# Interface edits in a minibinder against a Paenibacillus peptidase S74 domain-containing protein

The target was a peptidase S74 domain-containing protein from Paenibacillus.

Target sequence: MYVMYNEESPKIGDVQVIMSQVRPEQEVPNIIHTDAELSEPLAIPGMVADLKINLEEGTFFYDYHAIDTLESRVSALQQENAELNQTIGNLILESANDKATISSLEDTVGSLLLEVATLKGGE

Starting binder sequence: SLNGFAYDLDELLNDPDAIPEDMGEFGRDPEFARLFREFHAAEGDPAARQRLYRRMIDVMREIMAQ

Predicted structure:
Amino acid sequence: MYVMYNEESPKIGDVQVIMSQVRPEQEVPNIIHTDAELSEPLAIPGMVADLKINLEEGTFFYDYHAIDTLESRVSALQQENAELNQTIGNLILESANDKATISSLEDTVGSLLLEVATLKGGE
Amino acid sequence: SLNGFAYDLDELLNDPDAIPEDMGEFGRDPEFARLFREFHAAEGDPAARQRLYRRMIDVMREIMAQ
Repeated sequence: MYVMYNEESPKIGDVQVIMSQVRPEQEVPNIIHTDAELSEPLAIPGMVADLKINLEEGTFFYDYHAIDTLESRVSALQQENAELNQTIGNLILESANDKATISSLEDTVGSLLLEVATLKGGE
Repeated sequence: SLNGFAYDLDELLNDPDAIPEDMGEFGRDPEFARLFREFHAAEGDPAARQRLYRRMIDVMREIMAQ
């Protein structure tokens, strides 16, 4: 088989395409012939396998790295949004309760001021 | 960058249901997409298919050189 790759280093190619036929004049940089067997990558949760080729041996291997996908980022942001909305709702309720308490205290102070004024005018 | 996948060009070209998008980044290139579709449409014309195959390899090399 023939392997089209991006060179990462003099010894490592990042495999892009595998194909069966290439003309000799097309066996220029970035295409290598190999008889090596290609296996499926390990299915590792949370990991992505990048197919590589050892340019000296002509053998395949996988380089694994963590998934950082747009979908996983959207899910995390959606959860944060839900938590923030719950917090906002709780703060709104607390504010309403505080306003009610302030109003009650204002009424009480007003009543006490009136009572004081009444006592001073009588005595 | 193919995020851990390499494309098997022969497998995709032999699949009559394959579309250019199955070649990912390469399939987003208009010239490659056209050649890919023309290859599938050239059933029964082996000489045309061979020319299209080789042209696709050249276009992929141009894409990778950018």

All structures and changes in binding described here were computed, not measured.

## Helix 3 and the N-terminal loop

The first variant carried Arg61Ile in helix 3 of the binder, where the arginine had rested against target Val28 and Ile31. Predicted affinity increased. Isoleucine kept both contacts, and its branched hydrocarbon probably suited these nonpolar residues better than a long, charged side chain. This variant became the parent, the best design so far and the basis for further edits.

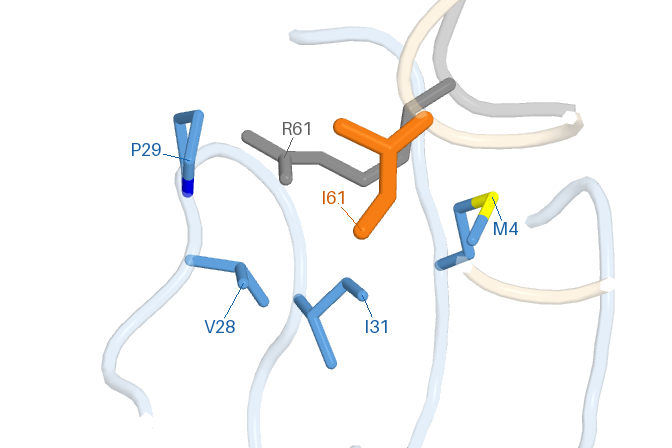
Arg61Ile beside target Met4, Val28, Pro29 and Ile31, with the old side chain in gray, the new one in orange and target residues in blue. The close-ups each come from a single predicted structure, whose polar contacts are dashed; the text goes by what most predictions agree on, which may be fewer bonds.

Ala6Lys, Tyr7Phe and Asp8Glu were made together in the binder's N-terminal loop. Ala6 had lain against target Val15 and Leu51, Tyr7 had formed backbone-to-backbone hydrogen bonds with target Gln16 and Ile18, and Asp8 had grazed Ile18. The combination decreased predicted affinity and was dropped. The variant could not be placed reliably on the target. Lysine may have been too large for the alanine's site, but no edit could be singled out.

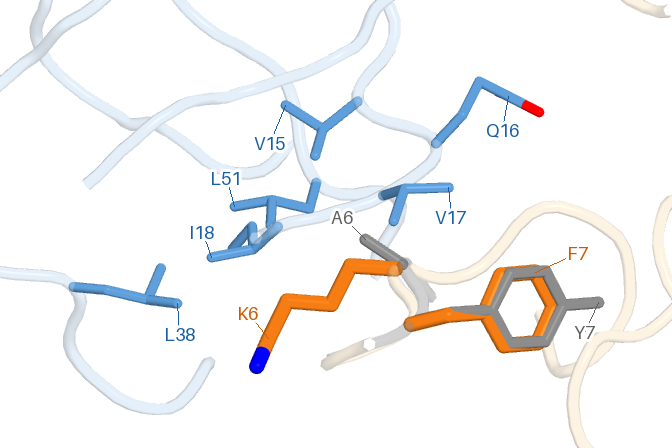
Ala6Lys and Tyr7Phe near target Val15, Gln16, Val17, Ile18 and Leu51.

Asp58His replaced a helix 3 aspartate that had formed a salt bridge with target Arg23. Predicted affinity was essentially unchanged, and the parent was kept. The histidine only brushed target Val28, while binder Gln50 lost its hydrogen bond to target Gln21 and binder Met64 its contact with target Tyr5. These interactions, the salt bridge included, apparently contributed little in this parent.

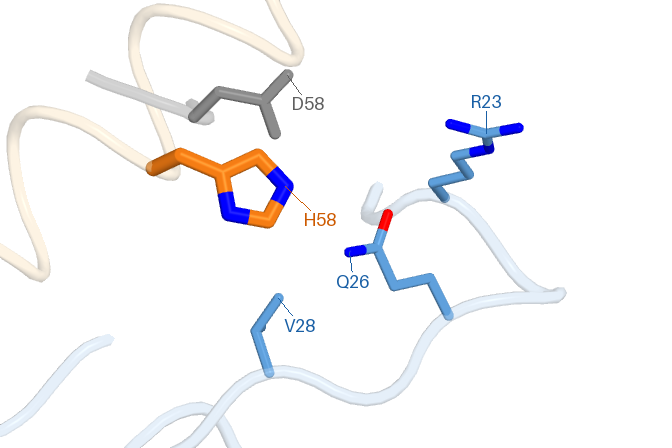
Asp58His with target Arg23, Gln26 and Val28.

Tyr7Ala shortened the binder loop residue whose backbone had paired with target Gln16 and Ile18. Predicted affinity decreased sharply, and the edit was rejected. No dependable model of the complex emerged. Alanine can make the same backbone hydrogen bonds, so the parent's contacts did not explain the loss directly. One possibility was that alanine, which favors helices, was poorer at holding the loop in the extended shape needed to pair with a strand.

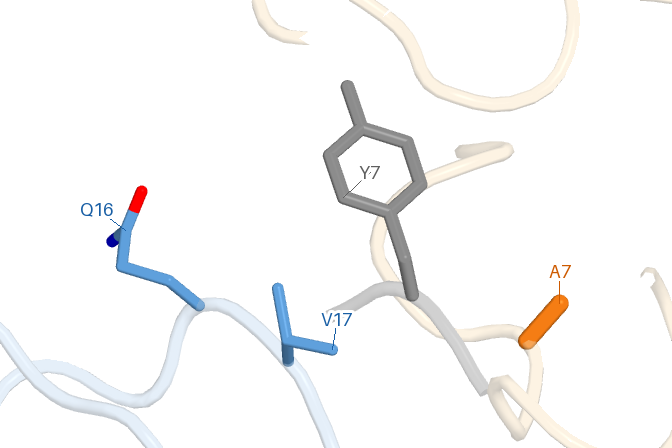
Tyr7Ala laid onto the parent's pose, beside target Gln16 and Val17.

## The helix 3 face from target Met4 to Arg23

Met60Tyr put an aromatic ring where the binder's methionine had nestled against target Met4 and Val17. A large decrease in predicted affinity followed, so methionine stayed. The variant's position on the target was uncertain. A flexible methionine can adapt to a tight nonpolar space, whereas the rigid ring and its polar hydroxyl probably could not be accommodated.

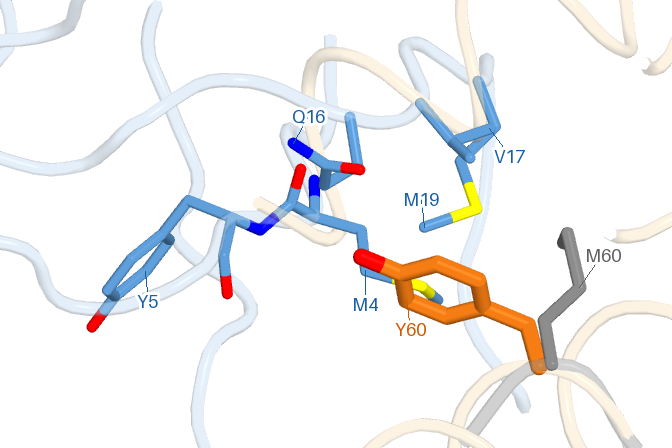
Met60Tyr superimposed on the parent's pose, among target Met4, Tyr5, Gln16, Val17 and Met19.

One turn along the helix, Met64Tyr replaced a residue that had touched target Met4, Tyr5, Asn6 and Gln16. Predicted affinity decreased, and the parent was retained. The tyrosine contacted target Met4 and Asn30 and hydrogen-bonded to Asn6 and the Tyr5 backbone. Elsewhere, binder Phe26 reached target Met4, and binder Asp58 lost its salt bridge to target Arg23. The ring may have shifted the helix at a cost that the new hydrogen bonds did not repay.

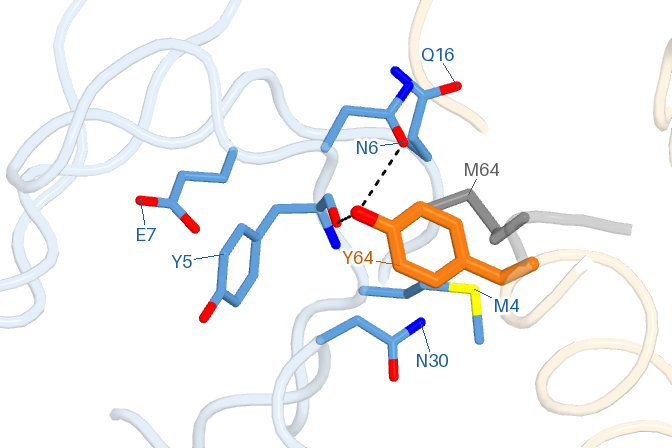
Met64Tyr with target Met4, Tyr5, Asn6, Gln16 and Asn30.

Arg54Asp reversed the charge of a helix 3 residue that had made only glancing contact with target Arg23. Predicted affinity increased greatly, and the variant became the parent. The aspartate lay against Arg23 and formed a salt bridge with it, along with a backbone hydrogen bond to target Gln26. Binder Ile57, Asp58 and Ile61 also gained contacts with Gln26, although binder Met64 drew away from target Tyr5. Replacing repulsion between like charges with attraction probably let this part of the target settle against the helix.

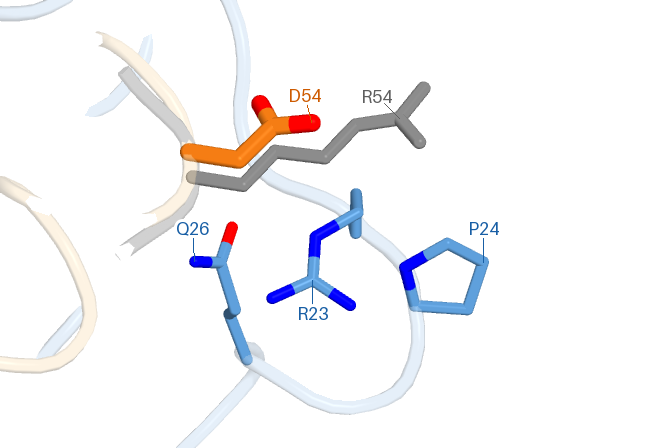
Arg54Asp with target Arg23, Pro24 and Gln26.

Ile61Phe enlarged a binder side chain that now sat against target Gln26, Val28 and Ile31. The edit decreased predicted affinity and was not kept. Phenylalanine retained Val28 but exchanged Gln26 and Ile31 for target Asn30, suggesting that the flat ring did not fit where the isoleucine had.

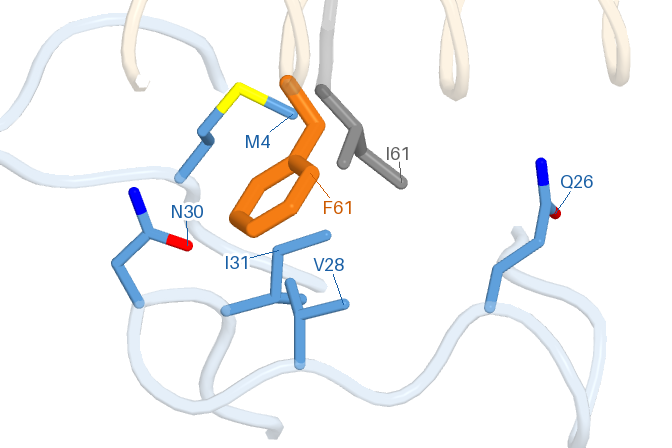
Ile61Phe among target Met4, Gln26, Val28, Asn30 and Ile31.

## Nonpolar sites around target Val15, Met19 and Val28

Ala6Leu added bulk to the binder loop, where alanine had touched target Val15 and Gln16 in this parent. Predicted affinity decreased steeply, and alanine was retained. The model gave no trustworthy bound arrangement. Because position 6 adjoined the paired backbone segment, a larger side chain may have pushed the chains apart, even though leucine was chemically suited to a valine neighbor.

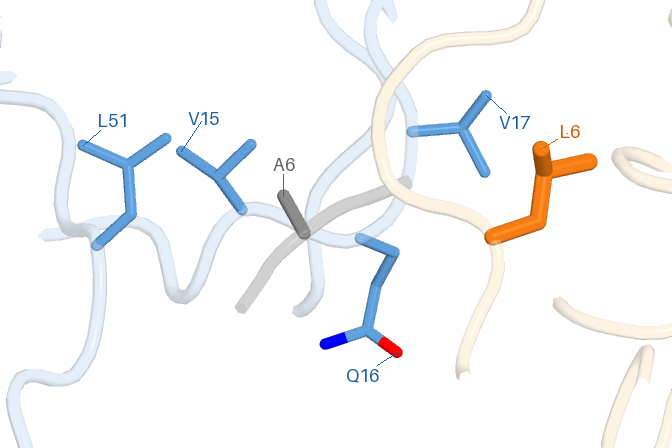
Ala6Leu laid onto the parent's pose, near target Val15, Gln16, Val17 and Leu51.

The next variant combined Phe5Ser, Asp15Asn and Ile57Val. In the binder's loops, Phe5 had contacted target Pro41 and Asp15 had lacked a consistent partner; in helix 3, Ile57 had pressed against target Met19 and Gln26. Predicted affinity increased, and all three edits passed into the new parent. Ser5 just reached target Gln16, Asn15 still had no stable contact, and Val57 kept the isoleucine's partners with a smaller side chain. These contacts did not explain the gain or show which edit produced it.

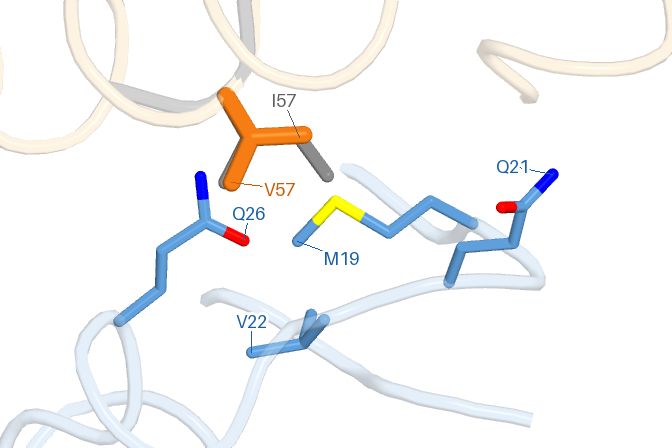
Ile57Val with target Met19, Gln21, Val22 and Gln26.

Ile61Leu moved the branch point of the binder side chain lying against target Gln26, Val28 and Ile31. The result was a decrease in predicted affinity, leaving the parent in place. Leucine kept Gln26 and Ile31 but met target Met4 instead of Val28, and binder Met64 regained target Tyr5. Since the two isomers are alike in size and hydrophobicity, shape was the likely difference.

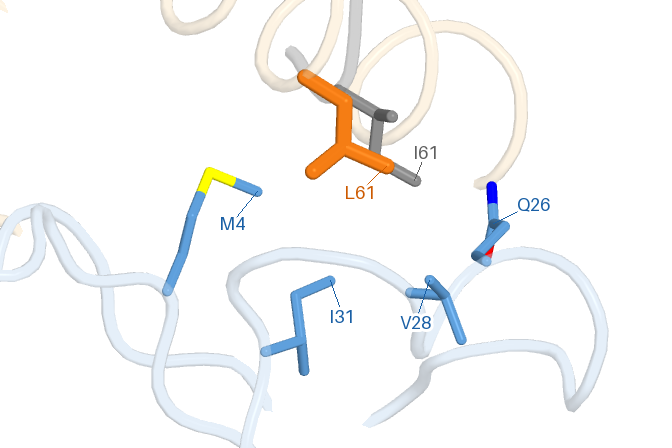
Ile61Leu among target Met4, Gln26, Val28 and Ile31.

Gly4Leu, Asp58Arg and Ile61Val were introduced together. Binder Gly4 had skimmed target Asp50, Asp58 had formed a salt bridge with target Arg23 and a hydrogen bond with Gln26, and Ile61 had contacted target Gln26, Val28 and Ile31. Predicted affinity decreased, and the set was discarded. Leu4 made only marginal contact with target Ala49, as did Arg58 with Gln26, while Val61 retained Val28 alone. Binder Asp54 also lost its salt bridge to Arg23. A positive charge near Arg23 and an underfilled site at position 61 were both plausible causes, but neither was isolated.

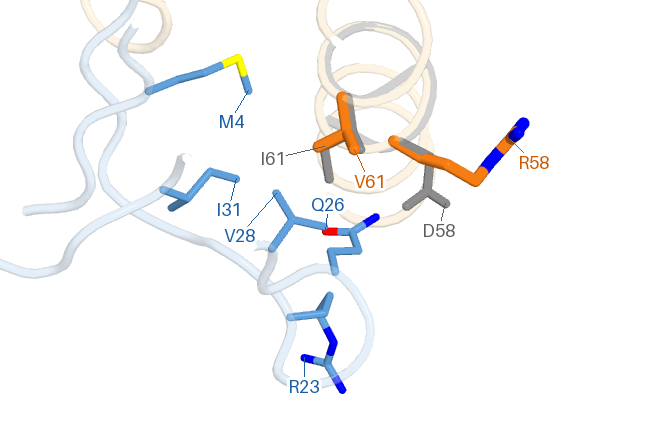
Ile61Val and Asp58Arg with target Met4, Arg23, Gln26, Val28 and Ile31.

Another variant joined Leu9Tyr, Gln50Asn and Ile61Trp. Binder Leu9, in helix 1, had paired its backbone with target Ile18 and leaned on Met19; Gln50 had hydrogen-bonded to target Gln21; and Ile61 had occupied the site formed by target Gln26, Val28 and Ile31. Predicted affinity decreased, so none of the edits was carried forward. Tyr9 and Asn50 preserved the earlier contacts, and Tyr9 added target Val17. Binder Tyr53, Asp54 and Met64 gained contacts with target Ser20, Gln21 and Tyr5, respectively. Trp61, however, lay along target Val28, Pro29 and Asn30, away from Gln26 and Ile31. Its resemblance to Phe61 made it a likely contributor, though the other edits could not be excluded.

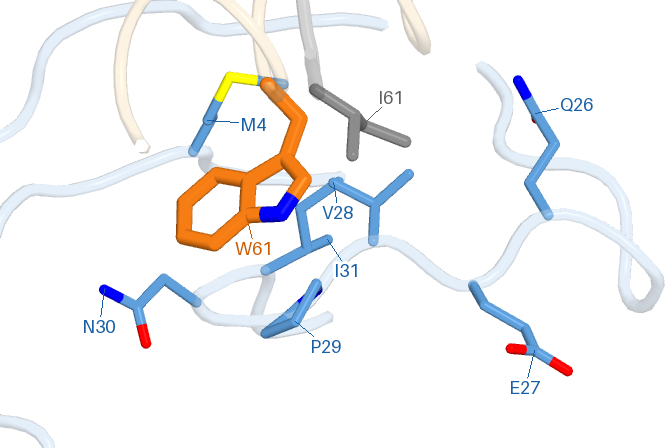
Ile61Trp near target Gln26, Val28, Pro29, Asn30 and Ile31.

## The loop along the target strand

Tyr7Ile exchanged an aromatic side chain for an aliphatic one where the binder backbone had bonded to target Gln16 and Ile18. Predicted affinity held about level, and tyrosine was kept. Isoleucine preserved the backbone pairing, so the ring and hydroxyl appeared dispensable. Tyrosine and isoleucine are both bulky and both favor extended backbones, which may explain why they served where alanine had not.

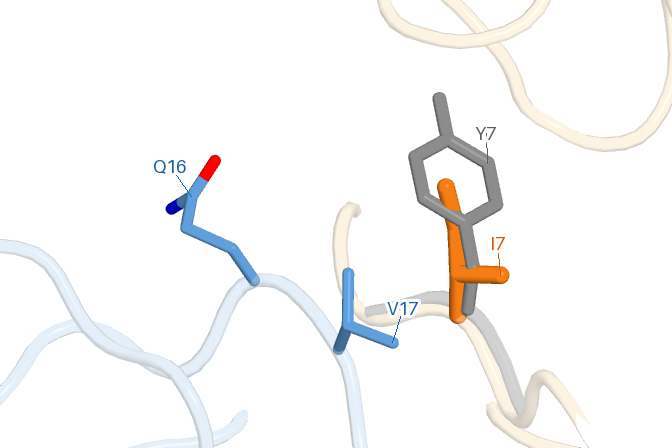
Tyr7Ile beside target Gln16 and Val17.

Ala6Ser added a hydroxyl to the binder residue resting on target Val15 and Leu51. There was no appreciable change in predicted affinity, and the edit was not adopted. Serine kept both contacts and hydrogen-bonded to the Val15 backbone, while binder Met23 reached target Val17. Its small size probably made it acceptable, and the new bond may merely have offset the cost of removing water from the hydroxyl.

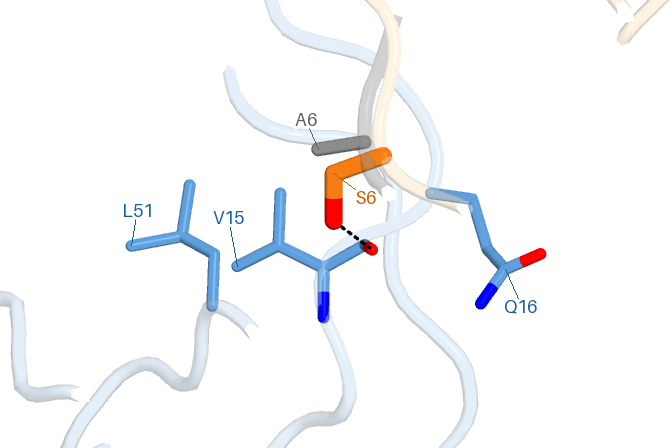
Ala6Ser with target Val15, Gln16 and Leu51.

## Helix 3 and its margins

Asp58Thr removed the binder carboxylate that had formed a salt bridge with target Arg23, at a position also hydrogen-bonded to target Gln26. Predicted affinity stayed about the same, and the parent stood. Threonine kept the bond to Gln26 without the salt bridge. As with histidine earlier, a negative charge here seemed unnecessary, in this case perhaps because binder Asp54 already paired with Arg23.

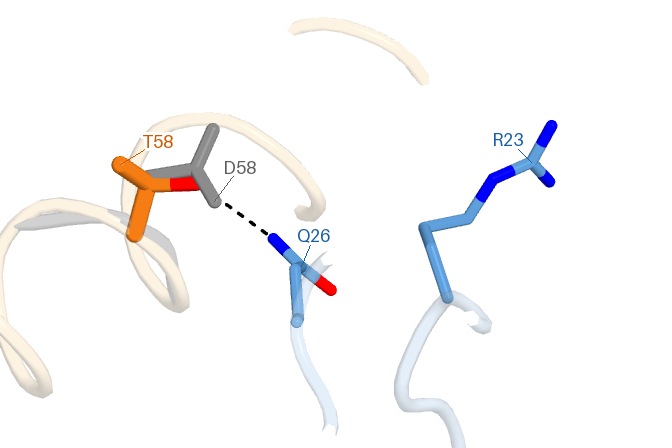
Asp58Thr with target Arg23 and Gln26.

Gln50Glu placed an acid where the binder's amide had hydrogen-bonded to target Gln21. The edit left predicted affinity little changed and was set aside. Glutamate made only slight contact with Gln21, suggesting that the original bond was worth little, as is common when water can supply the same interaction.

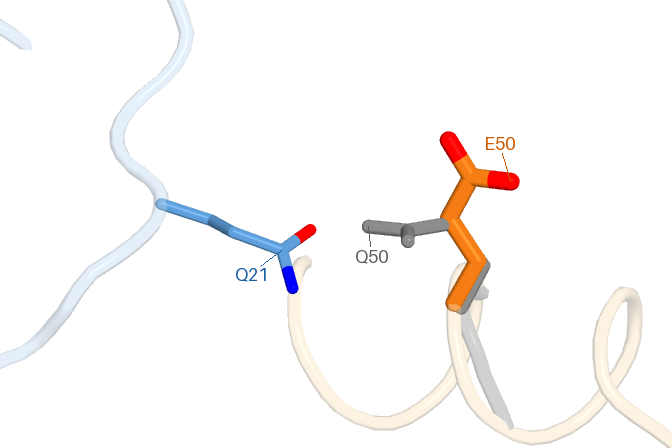
Gln50Glu beside target Gln21.

Ile61His brought a polar ring to the binder position that had contacted target Gln26, Val28 and Ile31. Predicted affinity decreased, and isoleucine remained. Histidine retained only Val28, although binder Met64 again reached target Tyr5. The ring probably matched this largely nonpolar site poorly in both shape and polarity.

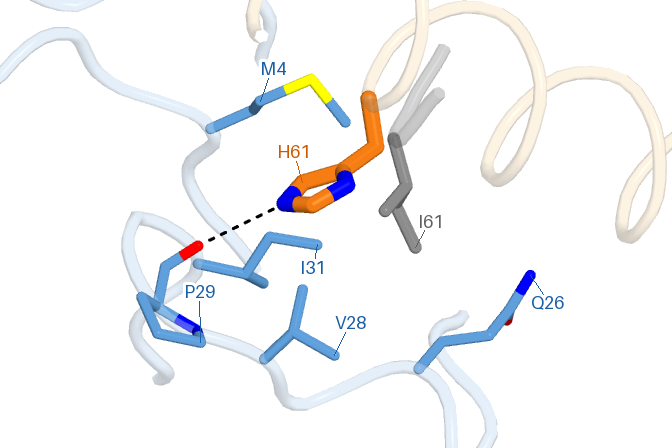
Ile61His among target Met4, Gln26, Val28, Pro29 and Ile31.

Gln66Ala trimmed the binder's C-terminal residue, which had made no lasting contact with the target. Predicted affinity was effectively unaltered, and the parent was retained. Alanine also found no regular partner, consistent with a position outside the interface.

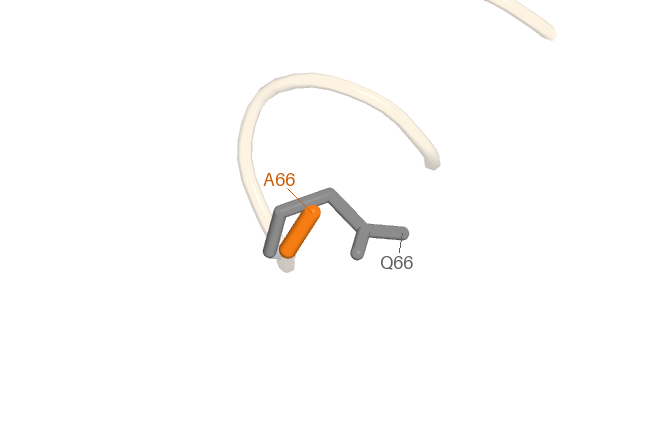
Gln66Ala, with no target residue near enough to be drawn.

## The interface as a whole

The best design carried Phe5Ser, Asp15Asn, Arg54Asp, Ile57Val and Arg61Ile. Its predicted affinity was far higher than that of the starting binder, and its interface was modelled with confidence.

Final binder sequence: SLNGSAYDLDELLNNPDAIPEDMGEFGRDPEFARLFREFHAAEGDPAARQRLYDRMVDVMIEIMAQ

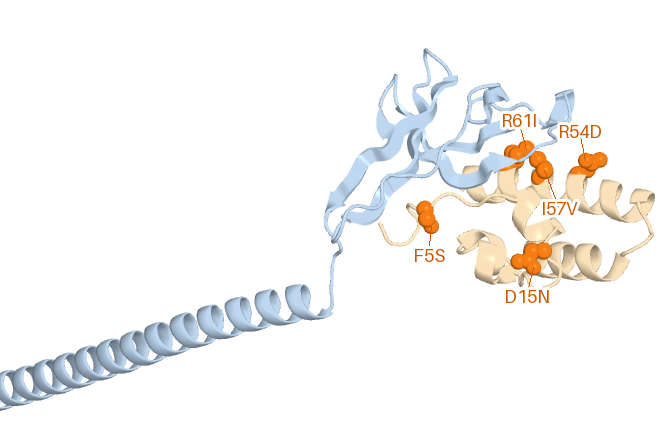
The final complex, with the target in pale blue, the binder in pale orange and side chains that differ from the start as orange spheres.

The predictions favored a binder that paired the backbone of residues 7 and 9 with the target strand at Gln16 and Ile18. This segment did best with a small residue at position 6, alanine or serine, and a bulky, strand-compatible one at position 7, tyrosine or isoleucine. Binder Asp10 and Tyr53 added hydrogen bonds around target Ser20, and binder Phe26 covered target Gln16 and Val17, although these positions were never varied.

On helix 3, the predictions favored aspartate at position 54, opposite target Arg23, followed by a closely fitted nonpolar face. That face comprised an aliphatic residue at 57 against target Met19, methionines at 60 and 64 against target Met4, and isoleucine at 61 against target Gln26, Val28 and Ile31. Binder positions 50, 58 and 66 tolerated the single edits tried.

The changes to avoid, by these predictions, were added bulk at binder position 6, alanine at 7, positive charge facing target Arg23, tyrosine at 60 or 64, and rings or even leucine at 61. Overall, fit and complementary charge appeared to matter more than additional contacts.